Scientist: A tryptophan on a helix stands out at this site on the target, a bacterial DUF2750 domain-containing protein. The binder is a nanobody, numbered sequentially along its chain rather than by an antibody scheme.

The target sequence is: MGISSAHATAFYSEVAASKVIWTIRDAAGFPAPKSTSSGRAIPFWSSESRATLVVKNVSAYFGFKIVAISLDEFFARWIPGLENDGLLAGLNWSGERATGYDVLPGDLSRNLEAACHR

The starting nanobody is: QVQLVESGGGLVQPGGSLRLSCAASGFTSPIQGMTWVRQAPGKGPEWIADIFEDGTIYRDDSTKGRFTISRDNAKNTLYLQMTSLKPEDTALYYCTADDSDSLYYLRDGPYRGPGTQVTVSS

Modelled complex:
Amino acid sequence: MGISSAHATAFYSEVAASKVIWTIRDAAGFPAPKSTSSGRAIPFWSSESRATLVVKNVSAYFGFKIVAISLDEFFARWIPGLENDGLLAGLNWSGERATGYDVLPGDLSRNLEAACHR
Amino acid sequence: QVQLVESGGGLVQPGGSLRLSCAASGFTSPIQGMTWVRQAPGKGPEWIADIFEDGTIYRDDSTKGRFTISRDNAKNTLYLQMTSLKPEDTALYYCTADDSDSLYYLRDGPYRGPGTQVTVSS
Repeated sequence: MGISSAHATAFYSEVAASKVIWTIRDAAGFPAPKSTSSGRAIPFWSSESRATLVVKNVSAYFGFKIVAISLDEFFARWIPGLENDGLLAGLNWSGERATGYDVLPGDLSRNLEAACHR
Repeated sequence: QVQLVESGGGLVQPGGSLRLSCAASGFTSPIQGMTWVRQAPGKGPEWIADIFEDGTIYRDDSTKGRFTISRDNAKNTLYLQMTSLKPEDTALYYCTADDSDSLYYLRDGPYRGPGTQVTVSS
């Protein structure tokens, strides 16, 4: 079983419980690095500690700040914004290069809604 | 032509207050988001806070108890109210603005002003 799959599965249950999503930015904005597919993804984490590990340990993200997004804001603003700009969402990226499972924002929205109604 | 002009900086003693302004002009689309950033000598730029057209704010925890971001959409003007100033707040403060349709910024960056210097010294 892949570590990325376990982290992506944990994303939905953890966000459904906390109602908070975490991301990171620097002075230039929110990062959208290239995905392993043919697009770009903005990373999101289901806990502050997961995001903290990345900004502490991944050199590409040293100095980045952690931003909390309420689940209501995420549905109202981030999901439509990602769709409009053709961006993917990275879920709980981890490891030395901060990579992982990247999903379409529509799929992410549906999965989060399902998790919140369990 | 797009222009951002900051003002309100200066020399202030520790514990003092300043209000910075950033006047935006020349945008042909609504300004979606505006941001304050600072850069101290010899250091990289440091994000302070964002404010969006609808009033949504994201801000760095380290200054949120002392710095308050606001904007006047009618004037396309951004403000930063700074209180309890410390020597480590000494920096060039500048604003950025983004006229994209989304509520987030891509790394390749919005418009930026030249900045206003804040110096906190006794």

How do the two meet?

Colleague: That tryptophan, Trp78, lies in a helical stretch with Glu73, Arg77 and Asp85, facing the binder's CDR2 and CDR3 loops. The target's Arg25, Lys65 and Val67 sit on strands and meet the binder's framework. All structures and binding effects here are computed rather than measured, and may be mistaken.

Scientist: What happens with Tyr58Trp/Tyr105Ser in the binder?

Colleague: Tyr58, in CDR2, rests against the target's Val67, Glu73 and Trp78 and hydrogen-bonds to Trp78. Tyr105, in CDR3, only grazes target residues Ala28, Gly29 and Phe30. The mutant is predicted to bind worse than the start, and has no reliable bound structure. Tryptophan may be too bulky here, though either edit could be responsible.

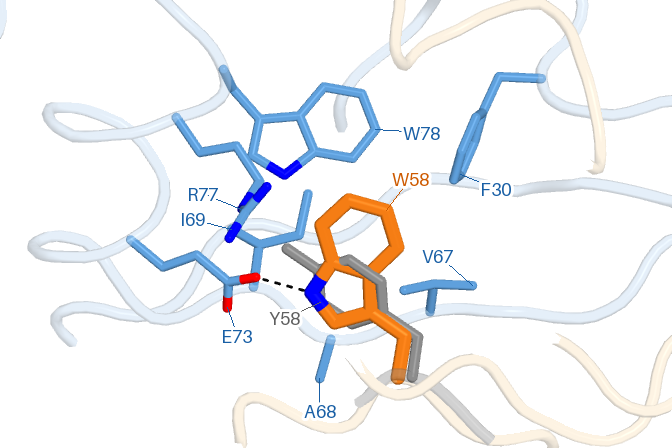
Tyr58Trp near the target's Val67, Glu73 and Trp78, with the old side chain gray, the new one orange and target residues blue. Throughout, dashed lines are the polar contacts of just the one model drawn; only those that persist from model to model count as bonds in the text.

Scientist: And Tyr58Asn/Tyr104Ala?

Colleague: This replaces both rings that touch the target's Trp78, including CDR3's Tyr104, which also covers target Gly81. Predicted affinity is lower than the start's. The new contacts are uncertain, but two smaller side chains would plausibly leave the helix poorly covered.

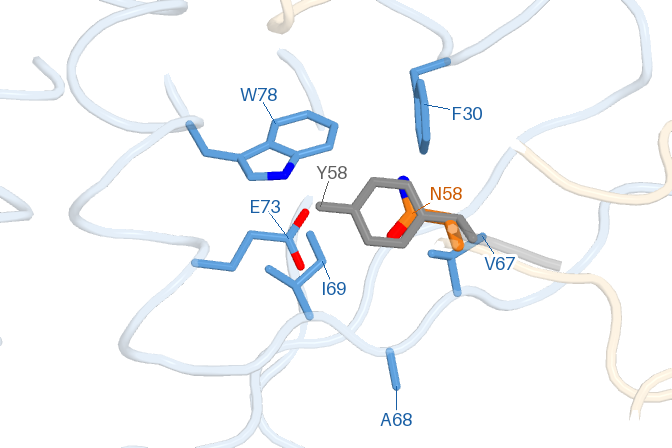
Tyr58Asn beside the target's Val67, Glu73 and Trp78.

Scientist: How does Tyr58Thr/Gly109Ala fare?

Colleague: It exchanges the same CDR2 ring, along with a CDR3 glycine that has no lasting target contact. The pair is predicted to diminish binding, and its placement is unclear. Threonine probably cannot span the surface tyrosine covers, though losing glycine could also alter the loop.

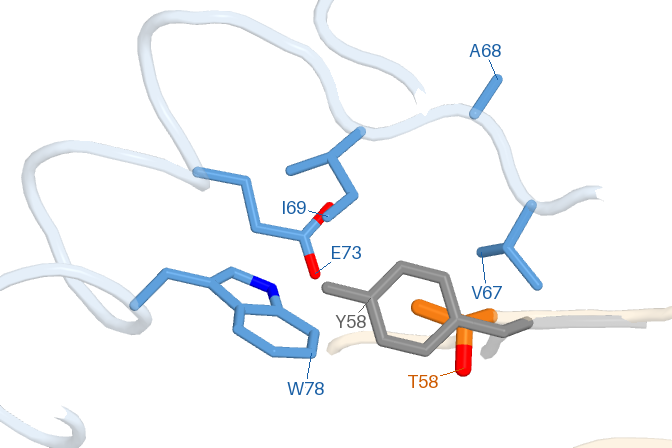
Tyr58Thr with target residues Val67, Glu73 and Trp78.

Scientist: What about Thr56Asp alone?

Colleague: Thr56, in CDR2, hydrogen-bonds to the target's Arg77. This mutant is predicted to bind far worse than the start, with no dependable model of the complex. Aspartate near arginine sounds attractive, but the binder's Asp54 already pairs with Arg77, and the target's Glu73 is close. Another negative charge may be repelled.

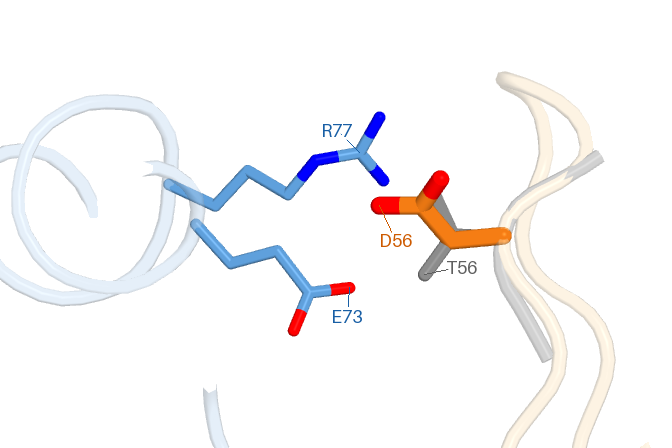
Thr56Asp laid onto the earlier design's pose, near the target's Glu73 and Arg77.

Scientist: And in combination, as Thr56Asp/Tyr104Ile?

Colleague: That changes both the threonine bonded to target Arg77 and the ring over target Trp78 and Gly81. Predicted affinity is much lower, and the contacts are unresolved. Since Thr56Asp brings a large loss by itself, this says little about isoleucine.

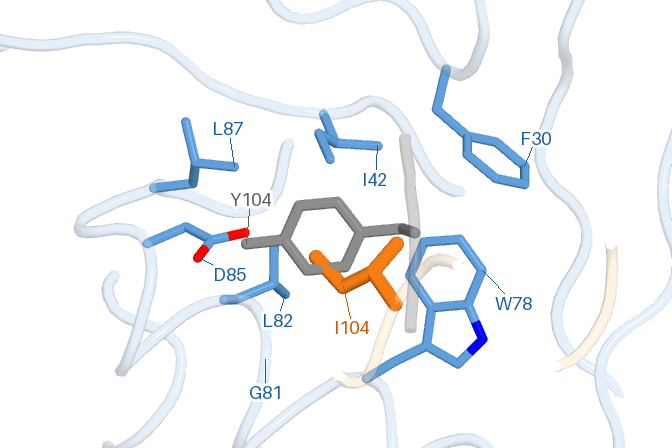
Tyr104Ile among the target's Trp78, Gly81, Leu82 and Asp85.

Scientist: What does Asp50Lys do?

Colleague: Asp50, in CDR2, forms a salt bridge with the target's Arg25. Reversing its charge is predicted to diminish binding sharply. No trustworthy arrangement emerges, but the likely cause is that two positive groups now face each other where opposite charges once paired.

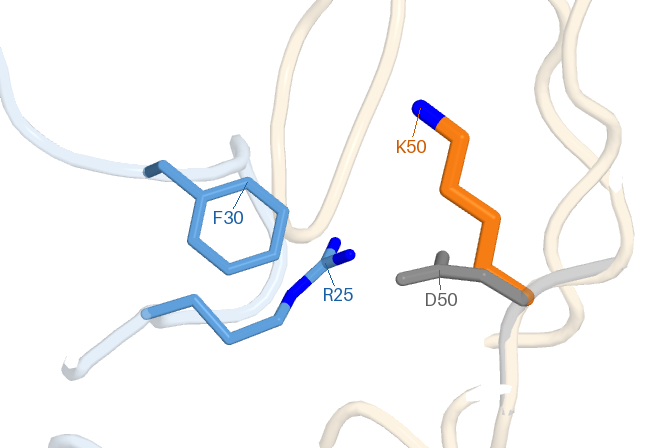
Asp50Lys overlaid on the earlier design's pose, with target Arg25 and Phe30.

Scientist: How about Tyr58Arg?

Colleague: Here only the tyrosine against the target's Val67, Glu73 and Trp78 changes. The mutant is predicted to bind far worse than the start and cannot be placed with confidence. Arginine could in principle pair with Glu73, but a flexible, charged chain seems a poor substitute for a ring against valine and tryptophan.

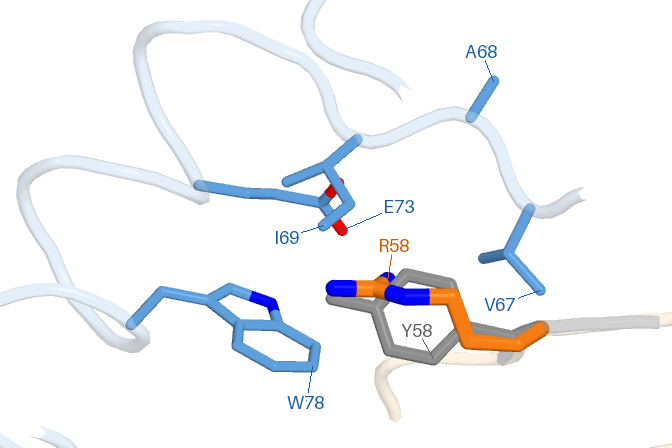
Tyr58Arg on the earlier design's pose, beside target Val67, Glu73 and Trp78.

Scientist: And the opposite charge, Tyr58Asp?

Colleague: It replaces the same ring and its hydrogen bond to target Trp78. Predicted affinity is far lower, again without a settled structure. Aspartate is probably too short and polar for this patch, and the target's Glu73 may repel it.

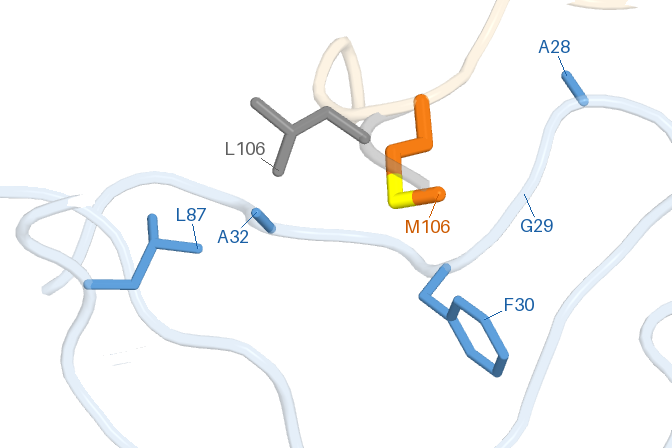
Tyr58Asp superimposed on the earlier design's pose, near target Val67, Glu73 and Trp78.

Scientist: What comes of Tyr104Phe?

Colleague: This removes just the hydroxyl from the CDR3 ring lying on the target's Trp78 and Gly81. The edit is predicted to boost binding, making this the best design so far. Phenylalanine keeps both contacts and adds target Leu82. Glycine leaves room on a helix for a flat ring, and these largely nonpolar surroundings may prefer one without a hydroxyl.

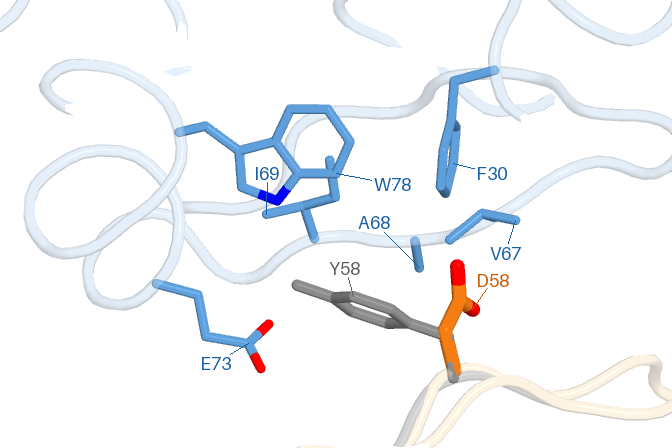
Tyr58Asp is shown on the earlier design's pose with target Val67, Glu73 and Trp78.



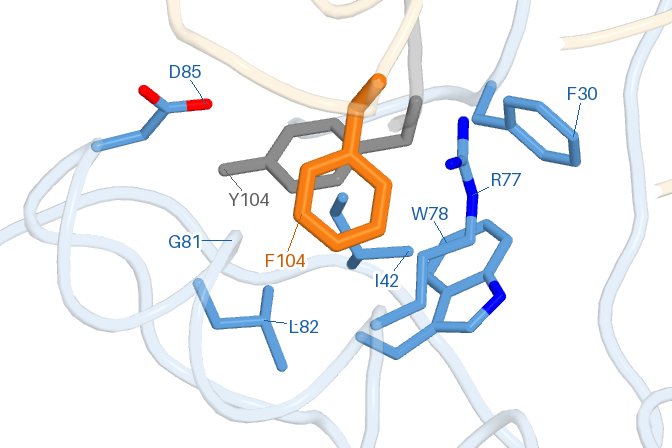
Tyr104Phe with the target's Trp78, Gly81 and Leu82.

Scientist: With Phe104 carried forward, what about Thr56Asp/Tyr58Leu?

Colleague: In that design, Thr56 leans on the target's Glu73, while Tyr58 touches target Val67 and Trp78 and keeps its hydrogen bond. The mutant is predicted to bind much worse than the best design so far. Its contacts are uncertain, and the aspartate could account for the loss without any help from leucine.

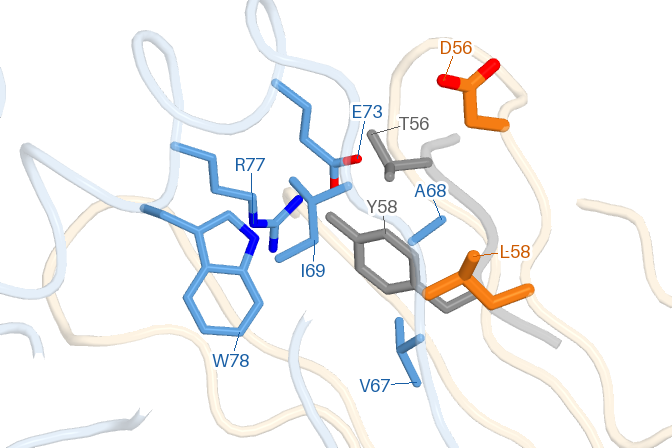
Thr56Asp/Tyr58Leu near target Val67, Glu73, Arg77 and Trp78.

Scientist: And Asp50Phe/Tyr58Leu?

Colleague: Nonpolar side chains replace the partner of target Arg25 and the tyrosine bonded to target Trp78. Predicted affinity is far lower, with no convincing bound arrangement. Neither new side chain can make those polar interactions, which may explain the drop, but their shares cannot be separated.

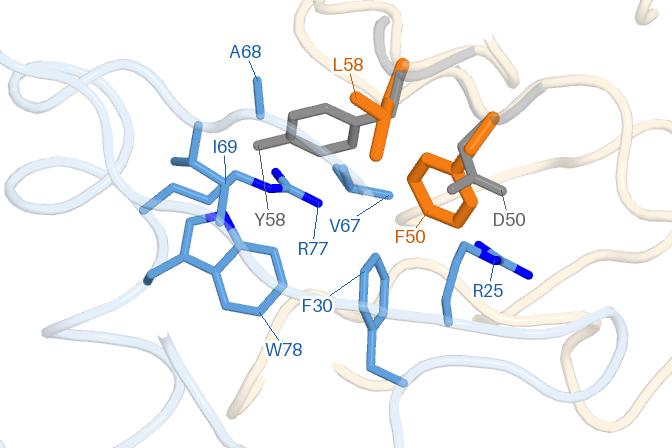
Asp50Phe/Tyr58Leu laid onto the earlier design's pose, with target Arg25, Val67 and Trp78.

Scientist: What happens with Phe52Tyr/Leu106Pro?

Colleague: Phe52, in CDR2, lies against the target's Arg77, and Leu106, in CDR3, has no consistent contact at this stage. Predicted affinity is higher, so both edits join Phe104 in the best design so far. Tyr52 stays against Arg77, while Pro106 meets the target's Phe30 and Trp78. Proline restricts the backbone and may hold the loop against those rings, though neither edit is tested alone.

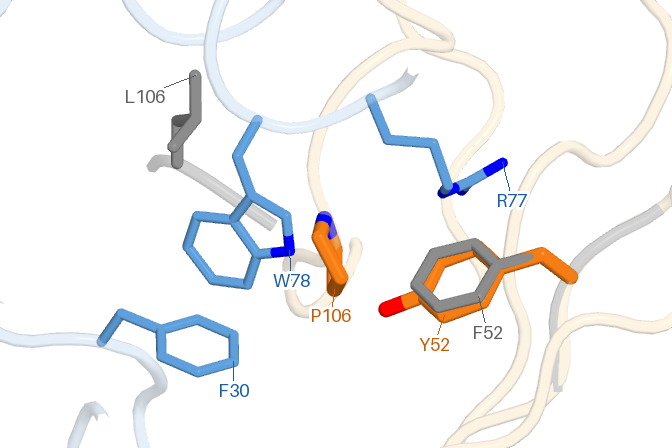
Phe52Tyr/Leu106Pro with target Phe30, Arg77 and Trp78, the old binder laid onto the new pose.

Scientist: From there, how does Ser102Lys/Tyr105Gly do?

Colleague: Both are in CDR3. Ser102 just brushes the target's Asn84 and Asp85. Tyr105 by now covers target Trp78, Gly81 and Asp85, hydrogen-bonds to Asp85, and has a backbone-to-backbone bond with target Arg77. The mutant is predicted to bind better and becomes the best design so far.

Lys102 rests against Asp85, and Gly105 makes a backbone hydrogen bond to it. Elsewhere, the binder's Thr56 gains contact with Arg77, its Tyr58 hydrogen-bonds to Arg77, and its Asp101 forms a backbone hydrogen bond with Asn84. Lysine may suit the acidic surroundings while glycine lets the loop settle closer, but the credit belongs to the pair.

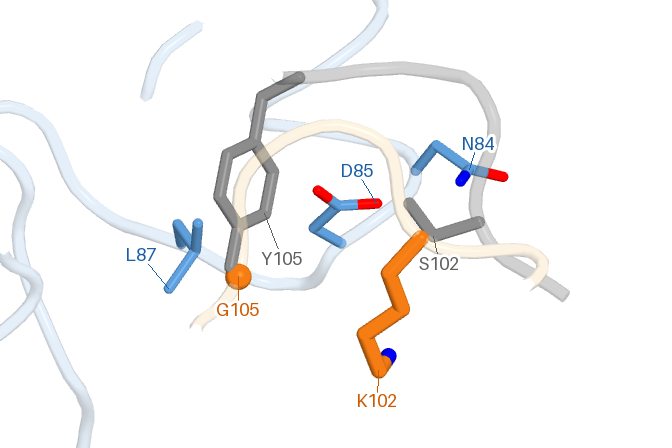
Ser102Lys/Tyr105Gly by target Asn84, Asp85 and Leu87, with the old binder overlaid on the new pose.

Scientist: What if Gln32Tyr is added?

Colleague: Gln32 sits in CDR1 and has no stable contact with the target. The edit is predicted to diminish binding greatly, so it is dropped. Tyr32 does form a hydrogen bond to the target's Arg77, and the contacts do not explain the loss.

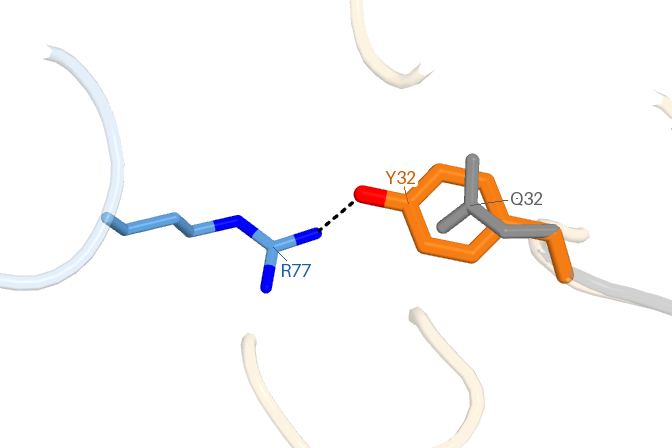
Gln32Tyr beside the target's Arg77.

Scientist: And Tyr52Phe/Lys102Arg?

Colleague: Tyr52 lies on target Arg77, and Lys102 on target Asp85. Compared with the best design so far, predicted affinity is much lower, and the binder's position is uncertain. Both edits are conservative, and Phe52 is present in earlier well-placed designs. Arg102 may fit the loop poorly, but it is never tested alone.

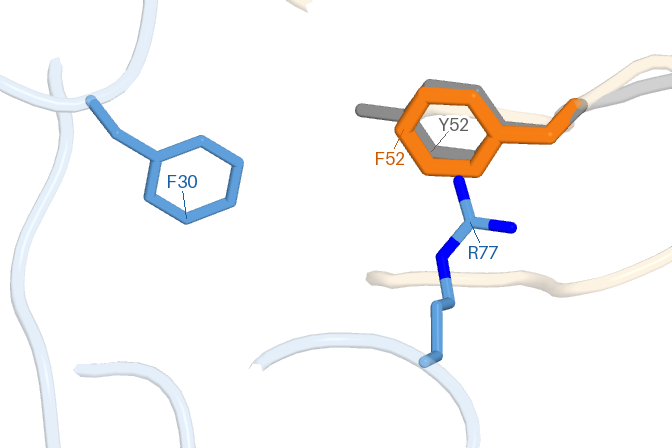
Tyr52Phe on the earlier design's pose, near target Phe30 and Arg77.

Scientist: Going back to the starting design, what about Ser102Arg/Leu106Met?

Colleague: There, Ser102 hydrogen-bonds to target Asp85, and Leu106 skims target Ala28, Phe30 and Ala32. That mutant, which belongs between Tyr58Arg and Tyr58Asp, is predicted to bind worse than the start. Its contacts are unresolved, and either edit could be the cause.

Scientist: Which design is best overall?

Colleague: The one carrying Phe52Tyr/Ser102Lys/Tyr104Phe/Tyr105Gly/Leu106Pro. It is predicted to bind far better than the start, with a confidently modelled interface.

Its sequence is: QVQLVESGGGLVQPGGSLRLSCAASGFTSPIQGMTWVRQAPGKGPEWIADIYEDGTIYRDDSTKGRFTISRDNAKNTLYLQMTSLKPEDTALYYCTADDSDKLFGPRDGPYRGPGTQVTVSS

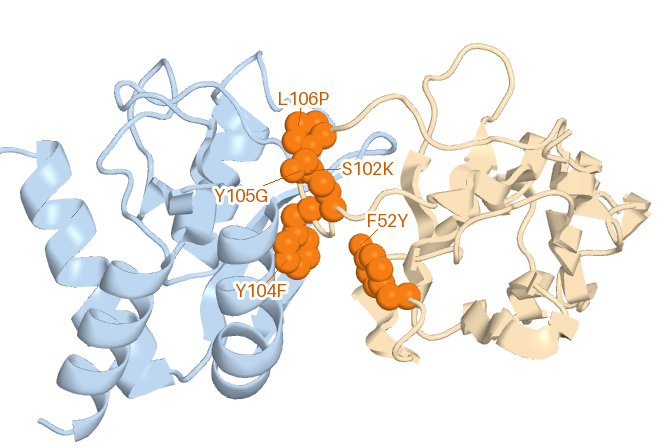
The whole final complex, with the target pale blue, the binder pale orange and side chains that differ from the start as orange spheres.

Scientist: So what does this target want from a binder?

Colleague: The predictions favor two aromatic rings around the target's Trp78: a tyrosine at binder position 58 that both packs and hydrogen-bonds, and a phenylalanine at 104 that also reaches target Phe30, Ile42 and Gly81. They favor a CDR3 whose backbone bonds to target Asn84 and Asp85, here with lysine at 102, glycine at 105 and proline at 106, which ends up against target Ala32.

The binder's acidic Asp50, Asp54 and Glu46 pair with the target's Arg25, Arg77 and Lys65 respectively, and its Asp60 also pairs with Lys65. Binder Tyr52 and Thr56 lie against Arg77. In the framework, Trp47 covers the target's strands, and Val37 and Pro45 touch target Ala27, though no edit tests them.

The predictions argue against replacing the binder's Tyr58, especially with a charged residue, reversing the charge at 50, or putting aspartate at 56 or tyrosine at 32. More tentatively, they disfavor arginine at 102.